# Binding a Helicobacter periplasmic protein, swap by swap

A tryptophan at the start of a helix was the landmark of this site on a periplasmic protein from Helicobacter. Around it lay a hydrophobic patch bordered by lysines and arginines, and against that sat a 64-residue minibinder with three helices. All the structures and binding effects described here were computed, and none was measured.

Target sequence: MYKRALVLASLAVGLAWGQDFAKLSDEELLKIAGTLPASQALNYRMEVVKRLRSLDEEHQKEFKKAFGQSARANLSKMSWKEFSHMREQVRKHLAKAKKKYSPKELEAMGLNIDICTGKERRVWCAPKSSH

Starting binder: PLEFDFEDLTEEDQEEFEEFVEEFLENQLEKKGENLTLEDAAEYLADKFSEEAAEYFFEFLLFG

The predicted pose of the binder on its target:
Amino acid sequence: MYKRALVLASLAVGLAWGQDFAKLSDEELLKIAGTLPASQALNYRMEVVKRLRSLDEEHQKEFKKAFGQSARANLSKMSWKEFSHMREQVRKHLAKAKKKYSPKELEAMGLNIDICTGKERRVWCAPKSSH
Amino acid sequence: PLEFDFEDLTEEDQEEFEEFVEEFLENQLEKKGENLTLEDAAEYLADKFSEEAAEYFFEFLLFG
Repeated sequence: MYKRALVLASLAVGLAWGQDFAKLSDEELLKIAGTLPASQALNYRMEVVKRLRSLDEEHQKEFKKAFGQSARANLSKMSWKEFSHMREQVRKHLAKAKKKYSPKELEAMGLNIDICTGKERRVWCAPKSSH
Repeated sequence: PLEFDFEDLTEEDQEEFEEFVEEFLENQLEKKGENLTLEDAAEYLADKFSEEAAEYFFEFLLFG
């Protein structure tokens, strides 16, 4: 009984800090697509972008397809309301990063993106990647 | 299937895709409200375009 309570408290702290996505295999990384809390979403994205940039065009296509398939499987039951809330929280984290880093630094991190900043839409906006 | 290249969408193609998805979601949100699921959208995109479109939709939602 008390061990569960202590583990939950430790787990909550560990989850807030704890994901070292760089240690995951590609398969493990892809399996958790879309399951992360908003506080970890940017760190996860940074690792995914790093993996993609290390791949040739053919393997990037395969990675992106597997990513989309895993995300679909993981998020299939998520309501639009739940997703919109998560997106808003991720947008807040991105805004903080944009105050801290230059556009060039954000591009290197894979974070030079627009999560509907400057244009309010119900659909997730396409990234505004650099030239 | 429509001729979108989901690996290399032009800005015009991205806007067109977003418009289709937005129109669908607006209609479905009116009918189903907040209980509309992401899979409802994915199934529409798979039927309308392709399985690649449904997969891109999730990639786009998370990284877009």

Each round modified the best design so far, which I call the reference.

## Helix 2 and the target's Arg72 to Phe83 stretch

In round 1, the A42S mutant was predicted to bind less avidly than the starting design. Binder Ala42, in helix 2, only grazed target Arg72, and serine did the same, so the contacts did not explain the loss. Serine's lower helix propensity may have been responsible.

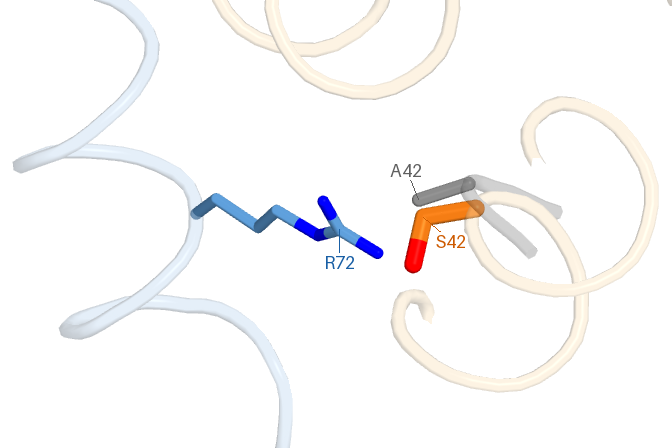
A42S beside target Arg72, with the old side chain in gray, the new one in orange and the target in blue. Only one of the repeated predictions is pictured each time, with dashes for its possible hydrogen bonds; only those that persist from model to model count as bonds in the text.

Round 2 tried L38I+E43L: probably a much worse binder. Binder Leu38 had nestled among target Leu75, Met78, Trp80 and Phe83, with a backbone hydrogen bond to Met78, while binder Glu43 only brushed Arg72. The mutant could not be placed reliably on the target. A β-branched isoleucine may have fitted that pocket poorly, but neither swap was tested alone.

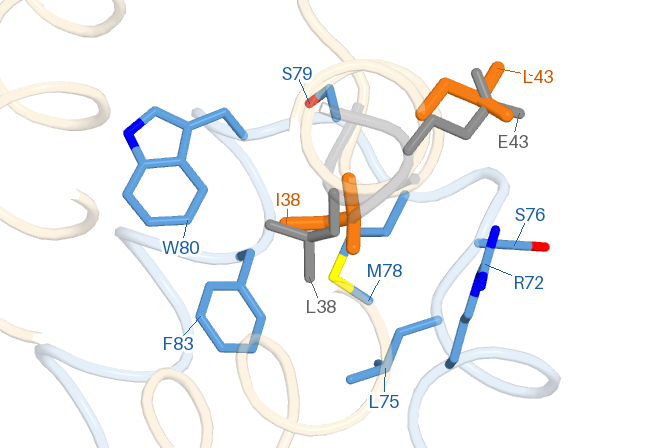
L38I+E43L with target Arg72, Leu75, Met78, Trp80 and Phe83.

## Helix 3 along target Phe67 and Arg72

Introduced in round 3, E55D+F63M was a predicted improvement and became the reference. Binder Glu55 had hydrogen-bonded to target Gln69; the shorter aspartate gave up that bond, stayed against Gln69 and formed a salt bridge with Arg72. Binder Met63 kept the phenylalanine's contacts with target Arg45, Val48 and Phe67, including the hydrogen bond from its backbone to Arg45, but lost Tyr44.

Elsewhere, binder Glu7 paired with target Lys65, and binder Val21 reached Trp124. The new charge pairs or methionine's flexibility could have helped, and the credit could not be divided.

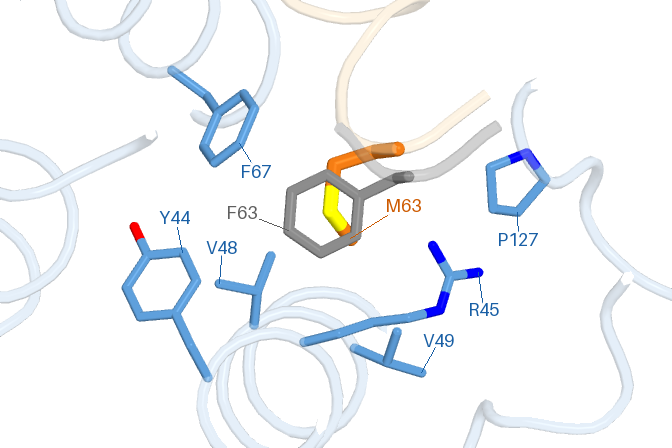
F63M among target Tyr44, Arg45, Val48 and Phe67.

The D55L+G64Q mutant of round 4 was expected to bind less tightly than the reference. Binder Leu55 lay against target Gly68 and Gln69 but could not pair with Arg72. At the binder's tip, where glycine had made no lasting contact, Gln64 merely skimmed target Arg45 and Cys125. The binder also shifted, losing salt bridges to target Lys61 and Lys65. This was consistent with a preference for an acid at position 55, though it did not isolate one.

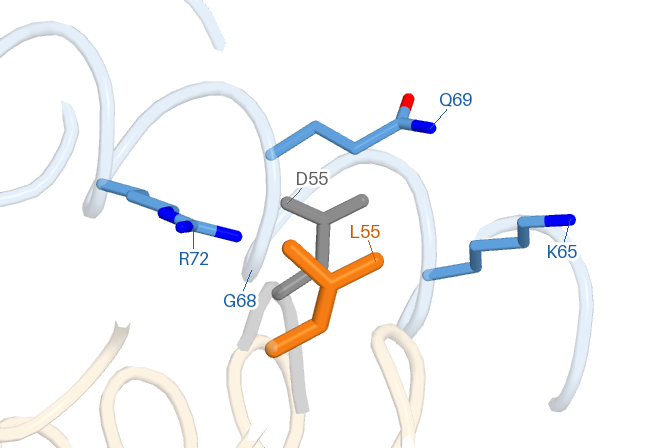
D55L near target Lys65, Gly68, Gln69 and Arg72.

Round 5 brought A54R+F58N, probably a far weaker binder. Binder Ala54 had rested against target Arg72, and binder Phe58 against Ala71, Arg72 and Leu75. No trustworthy bound arrangement emerged after the swaps. Putting arginine next to arginine and replacing an aromatic ring with a small amide were both plausible causes.

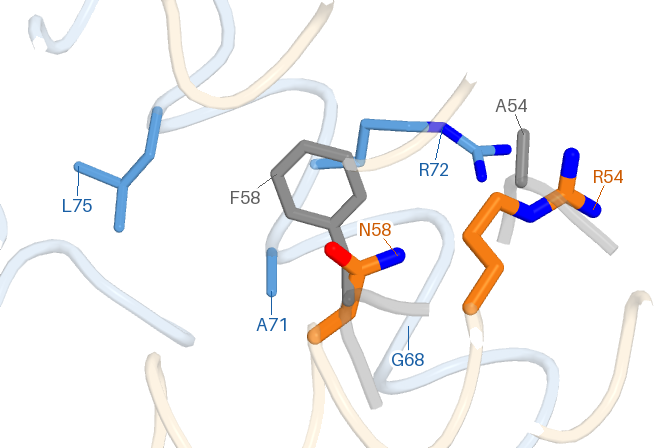
A54R+F58N facing target Gly68, Ala71, Arg72 and Leu75.

## Helix 1 and the loop around target Trp80

In round 6, L25I was a computed improvement for binding and was carried forward. Binder Leu25, in helix 1, had touched target Trp80, Val123 and Trp124, whereas isoleucine touched only Trp80. It may have fitted the indole better, but the contacts alone did not account for the gain.

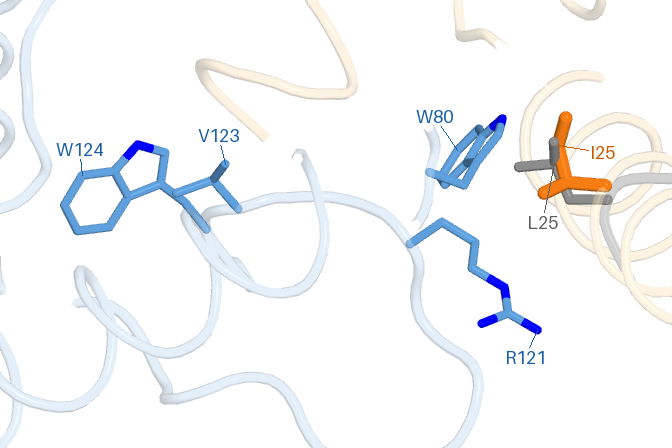
L25I with target Trp80, Arg121, Val123 and Trp124.

Round 7's E34D mutant was predicted to bind less avidly than this new reference. Binder Glu34, in the loop after helix 1, had made backbone hydrogen bonds with target Trp80 and Lys81. Aspartate still touched Lys81 but lost those bonds in this model, and binder Ala54 left Arg72. New salt bridges from the binder's N-terminal acids to target lysines apparently did not compensate.

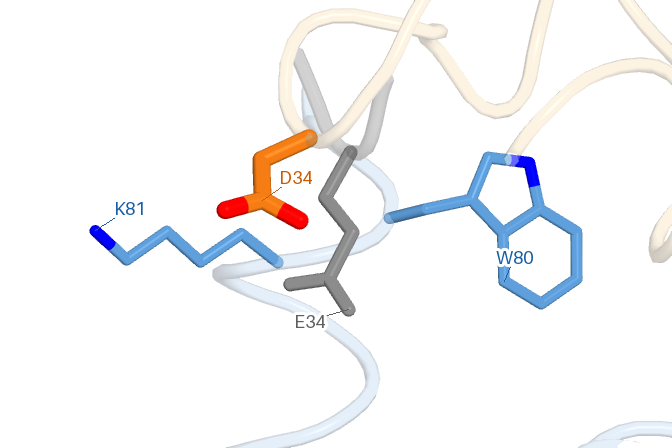
E34D beside target Trp80 and Lys81.

For round 8, L36A+A42L, the forecast was a much worse binder. Binder Leu36 had held target Trp80 through both its side chain and a backbone hydrogen bond, while binder Ala42 sat at the fringe of Arg72. The mutant had no dependable docking position. Trimming the loop's leucine could have uncovered the tryptophan, or the larger residue at 42 could have crowded the binder's helices.

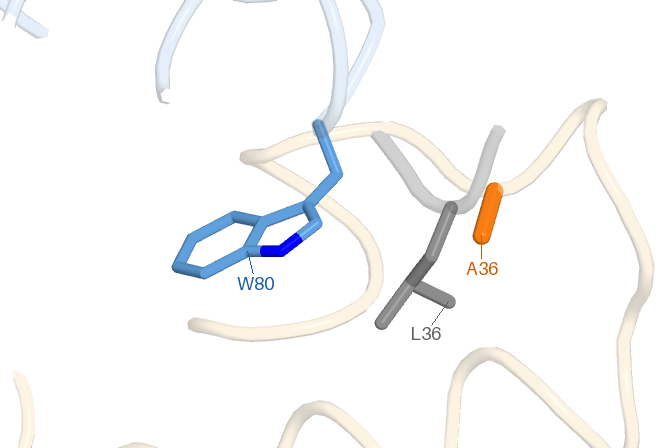
L36A next to target Trp80.

## The charged rim and the flanks of the patch

E59M, introduced in round 9, was a modelled setback. In helix 3, binder Glu59 and its methionine replacement both lay against target Lys64 and Phe67, but the binder moved and its Ala54 lost contact with Arg72. A negative charge near Lys64 may have been useful even without a salt bridge.

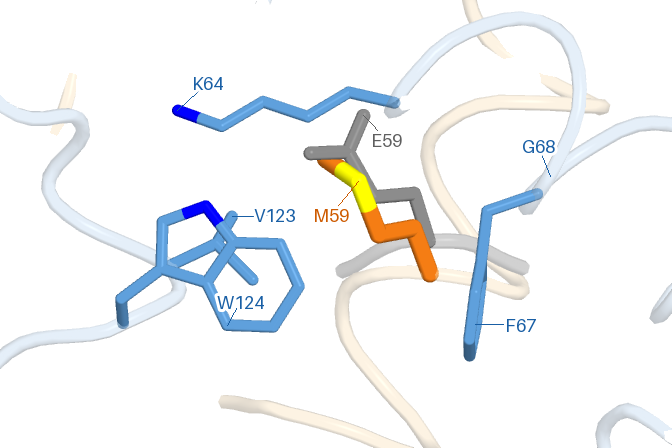
E59M with target Lys64, Phe67, Gly68, Val123 and Trp124.

In round 10, the D8R+A41R mutant was expected to bind far less avidly than the reference. Binder Asp8 had formed a salt bridge with target Lys61, and arginine there found no stable partner. Binder Arg41 pressed against target Trp80, which alanine had hardly reached, while binder Ile25, Leu29 and Glu34 lost interactions with that tryptophan. The long side chain seemed to displace them, despite new contacts with target Val123 and Trp124, although the charge reversal could also have contributed.

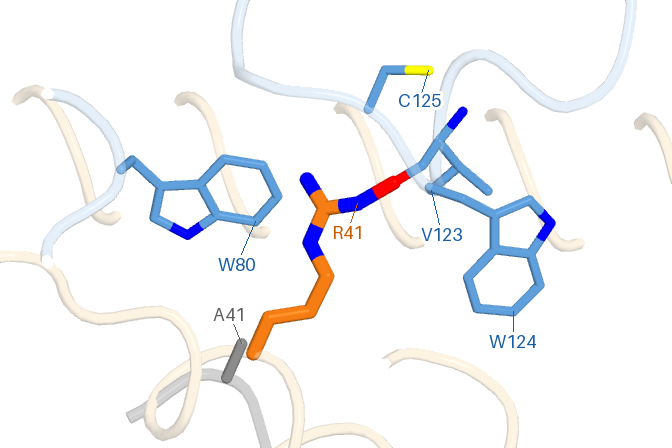
A41R near target Trp80, Val123, Trp124 and Cys125.

Round 11 was E39T: probably a neutral change. Binder Glu39, in helix 2, had a salt bridge to target Arg72 and a backbone hydrogen bond with Ser76. Threonine lost the bridge, kept the backbone bond and added a hydrogen bond to Ser76's backbone. Either the bridge was dispensable or the new contacts offset it. The reference kept Glu39.

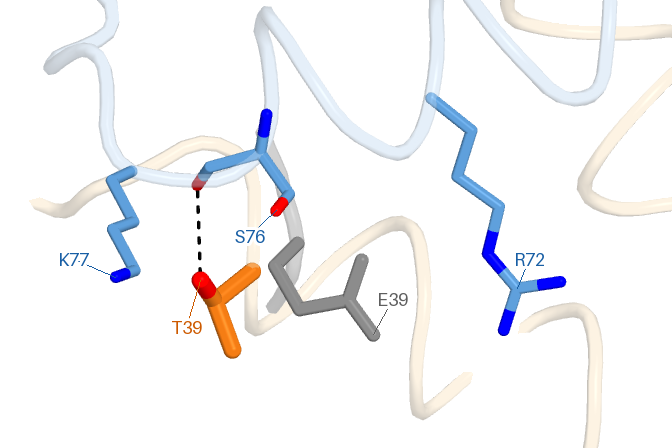
E39T alongside target Arg72, Ser76 and Lys77.

Introduced together in round 12, E7S+E34D improved predicted binding and became the reference. In the binder's N-terminal loop, Ser7 gave up the glutamate's salt bridge with target Lys65 and only brushed Lys61. This time binder Asp34 preserved the backbone bonds with target Trp80 and Lys81 and leaned against both residues. Binder Glu26 and Thr37 gained contacts with target Val123 and Lys77, while binder Leu36 and Met63 lost packing against Trp80 and Val48.

E34D alone had been unfavorable in the same background, so E7S appeared to make the difference, either by itself or by letting the Asp34 loop settle differently. Serine's own contacts did not show how.

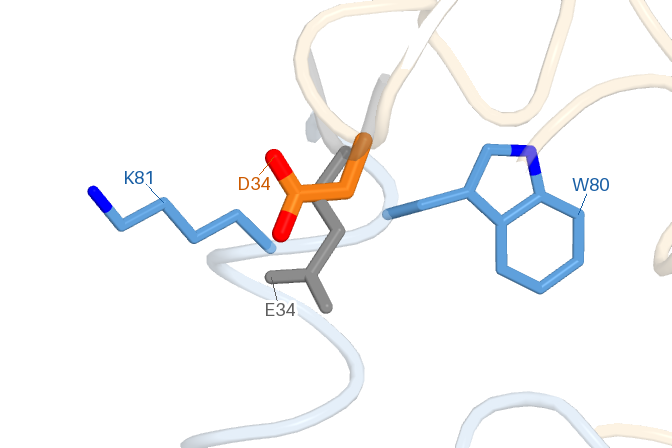
E34D with target Trp80 and Lys81.

The V21A+E52D mutant of round 13 was predicted to bind about as well as the reference and was not kept. Neither valine nor alanine at binder position 21 held a persistent target contact. Binder Asp52 gained a salt bridge to target Lys65 that glutamate had lacked, while binder Leu38 lost packing against Met78. Exposed salt bridges often add little because water competes for both partners, which may have applied here.

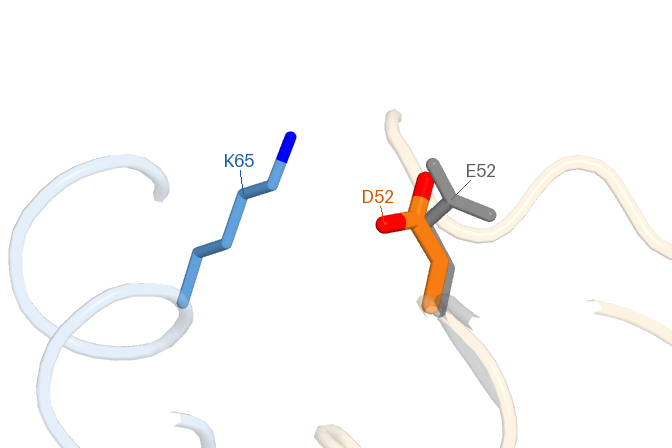
E52D opposite target Lys65.

Round 14 tested F60D, probably a worse binder. Binder Phe60, in helix 3, had lain against target Arg122 and Trp124. Aspartate formed a salt bridge with Arg122 but left the tryptophan, and the bridges from binder Asp8 to Lys61 and binder Glu39 to Arg72 disappeared. A charge pair seemed a poor substitute for the ring's broad surface.

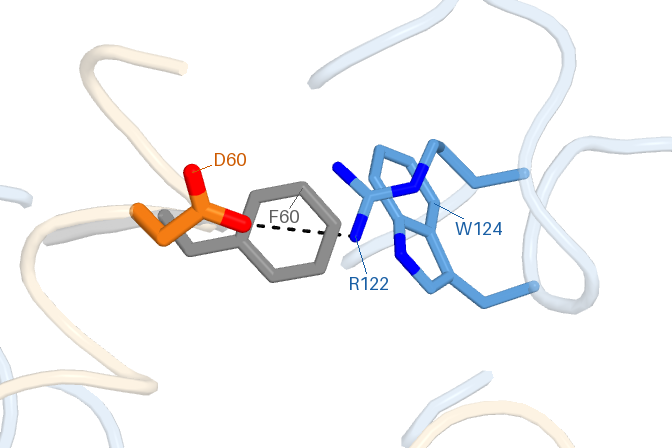
F60D beside target Arg122 and Trp124.

In round 15, L36F+E39G was a neutral change for computed binding, leaving the reference as it was. Binder Phe36 met target Trp80 through packing, in place of leucine's backbone bond, and binder Asp34 lost its backbone bonds too. Binder Gly39 dropped the Arg72 salt bridge but kept the backbone bond with target Ser76. As with threonine, glutamate looked optional at 39, although the two swaps might have offset each other.

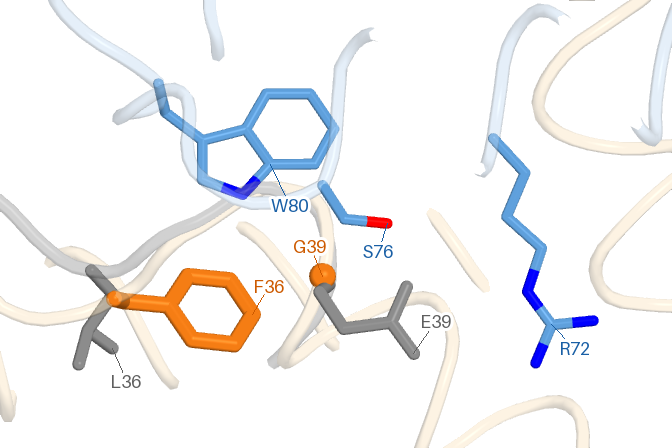
L36F+E39G with target Arg72, Ser76 and Trp80.

## Helix 3 between target Lys64 and Trp80

Round 16's E59I mutant was expected to bind much less avidly than the reference. Binder Ile59 stayed against target Lys64 but touched Gly68 instead of Phe67, and binder Ala54 again lost Arg72. Both hydrophobic replacements had therefore fared worse than glutamate, suggesting that its charge mattered. β-branching within a helix may have added to isoleucine's penalty.

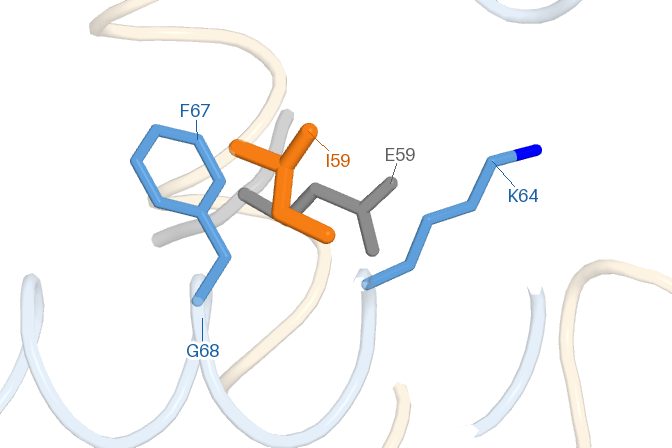
E59I near target Lys64, Phe67 and Gly68.

Round 17 gave Q28D+F57L: likely a weaker binder, by prediction. Binder Gln28 had grazed target Trp80 and binder Phe57 had rested against it, but neither replacement kept a target contact. Binder Asp34 also traded its backbone bonds for a salt bridge with target Lys81. A looser enclosure of the tryptophan was a plausible cause, with either swap potentially responsible.

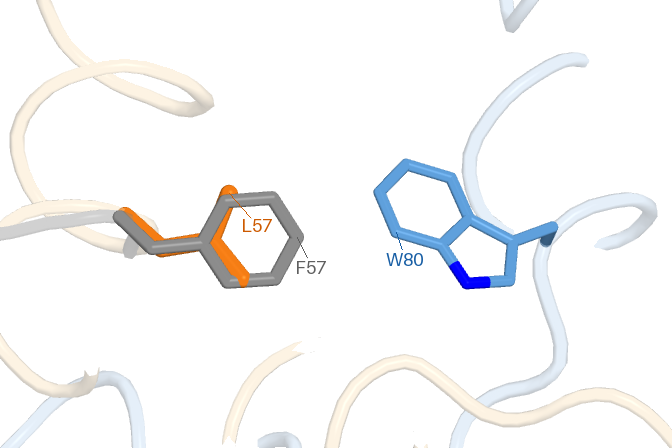
F57L next to target Trp80.

## What this target wants

The best design was the round 12 reference, carrying E7S+L25I+E34D+E55D+F63M. It was predicted to bind far better than the start, with a confidently modelled interface.

Final binder: PLEFDFSDLTEEDQEEFEEFVEEFIENQLEKKGDNLTLEDAAEYLADKFSEEAADYFFEFLLMG

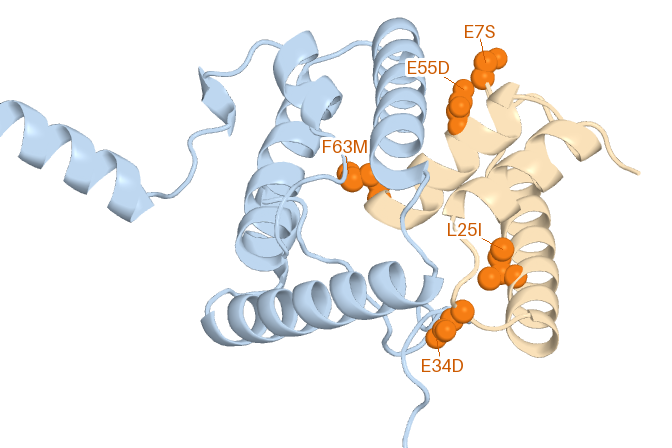
The whole final complex, with the target in pale blue, the binder in pale orange and side chains changed from the start as orange spheres.

The predictions favored a hydrophobic enclosure for target Trp80, built from binder Ile25, Leu29, Leu38, Phe57 and Leu61. Beside it, binder positions 34, 36, 38 and 39 made backbone hydrogen bonds along the target's Ser76 to Lys81 stretch, with side-chain identity mattering little at 39. Helix 3 covered the rest of the patch with large nonpolar residues: Phe58 against target Leu75, Phe60 against Trp124, and Leu62 and Met63 against Phe67.

On the basic rim, the favored binder had Asp8 by target Lys61, Glu51 and Asp55 by Arg72, and Glu59 by Lys64, although an extra salt bridge was no guarantee of a gain. The predictions argued against hydrophobic replacements at binder position 59, serine at 42 and aspartate at 60. Less certainly, because the swaps came in pairs, they also disfavored arginine at 8, 41 or 54, alanine at 36, isoleucine at 38, and removing the rings at 57 or 58.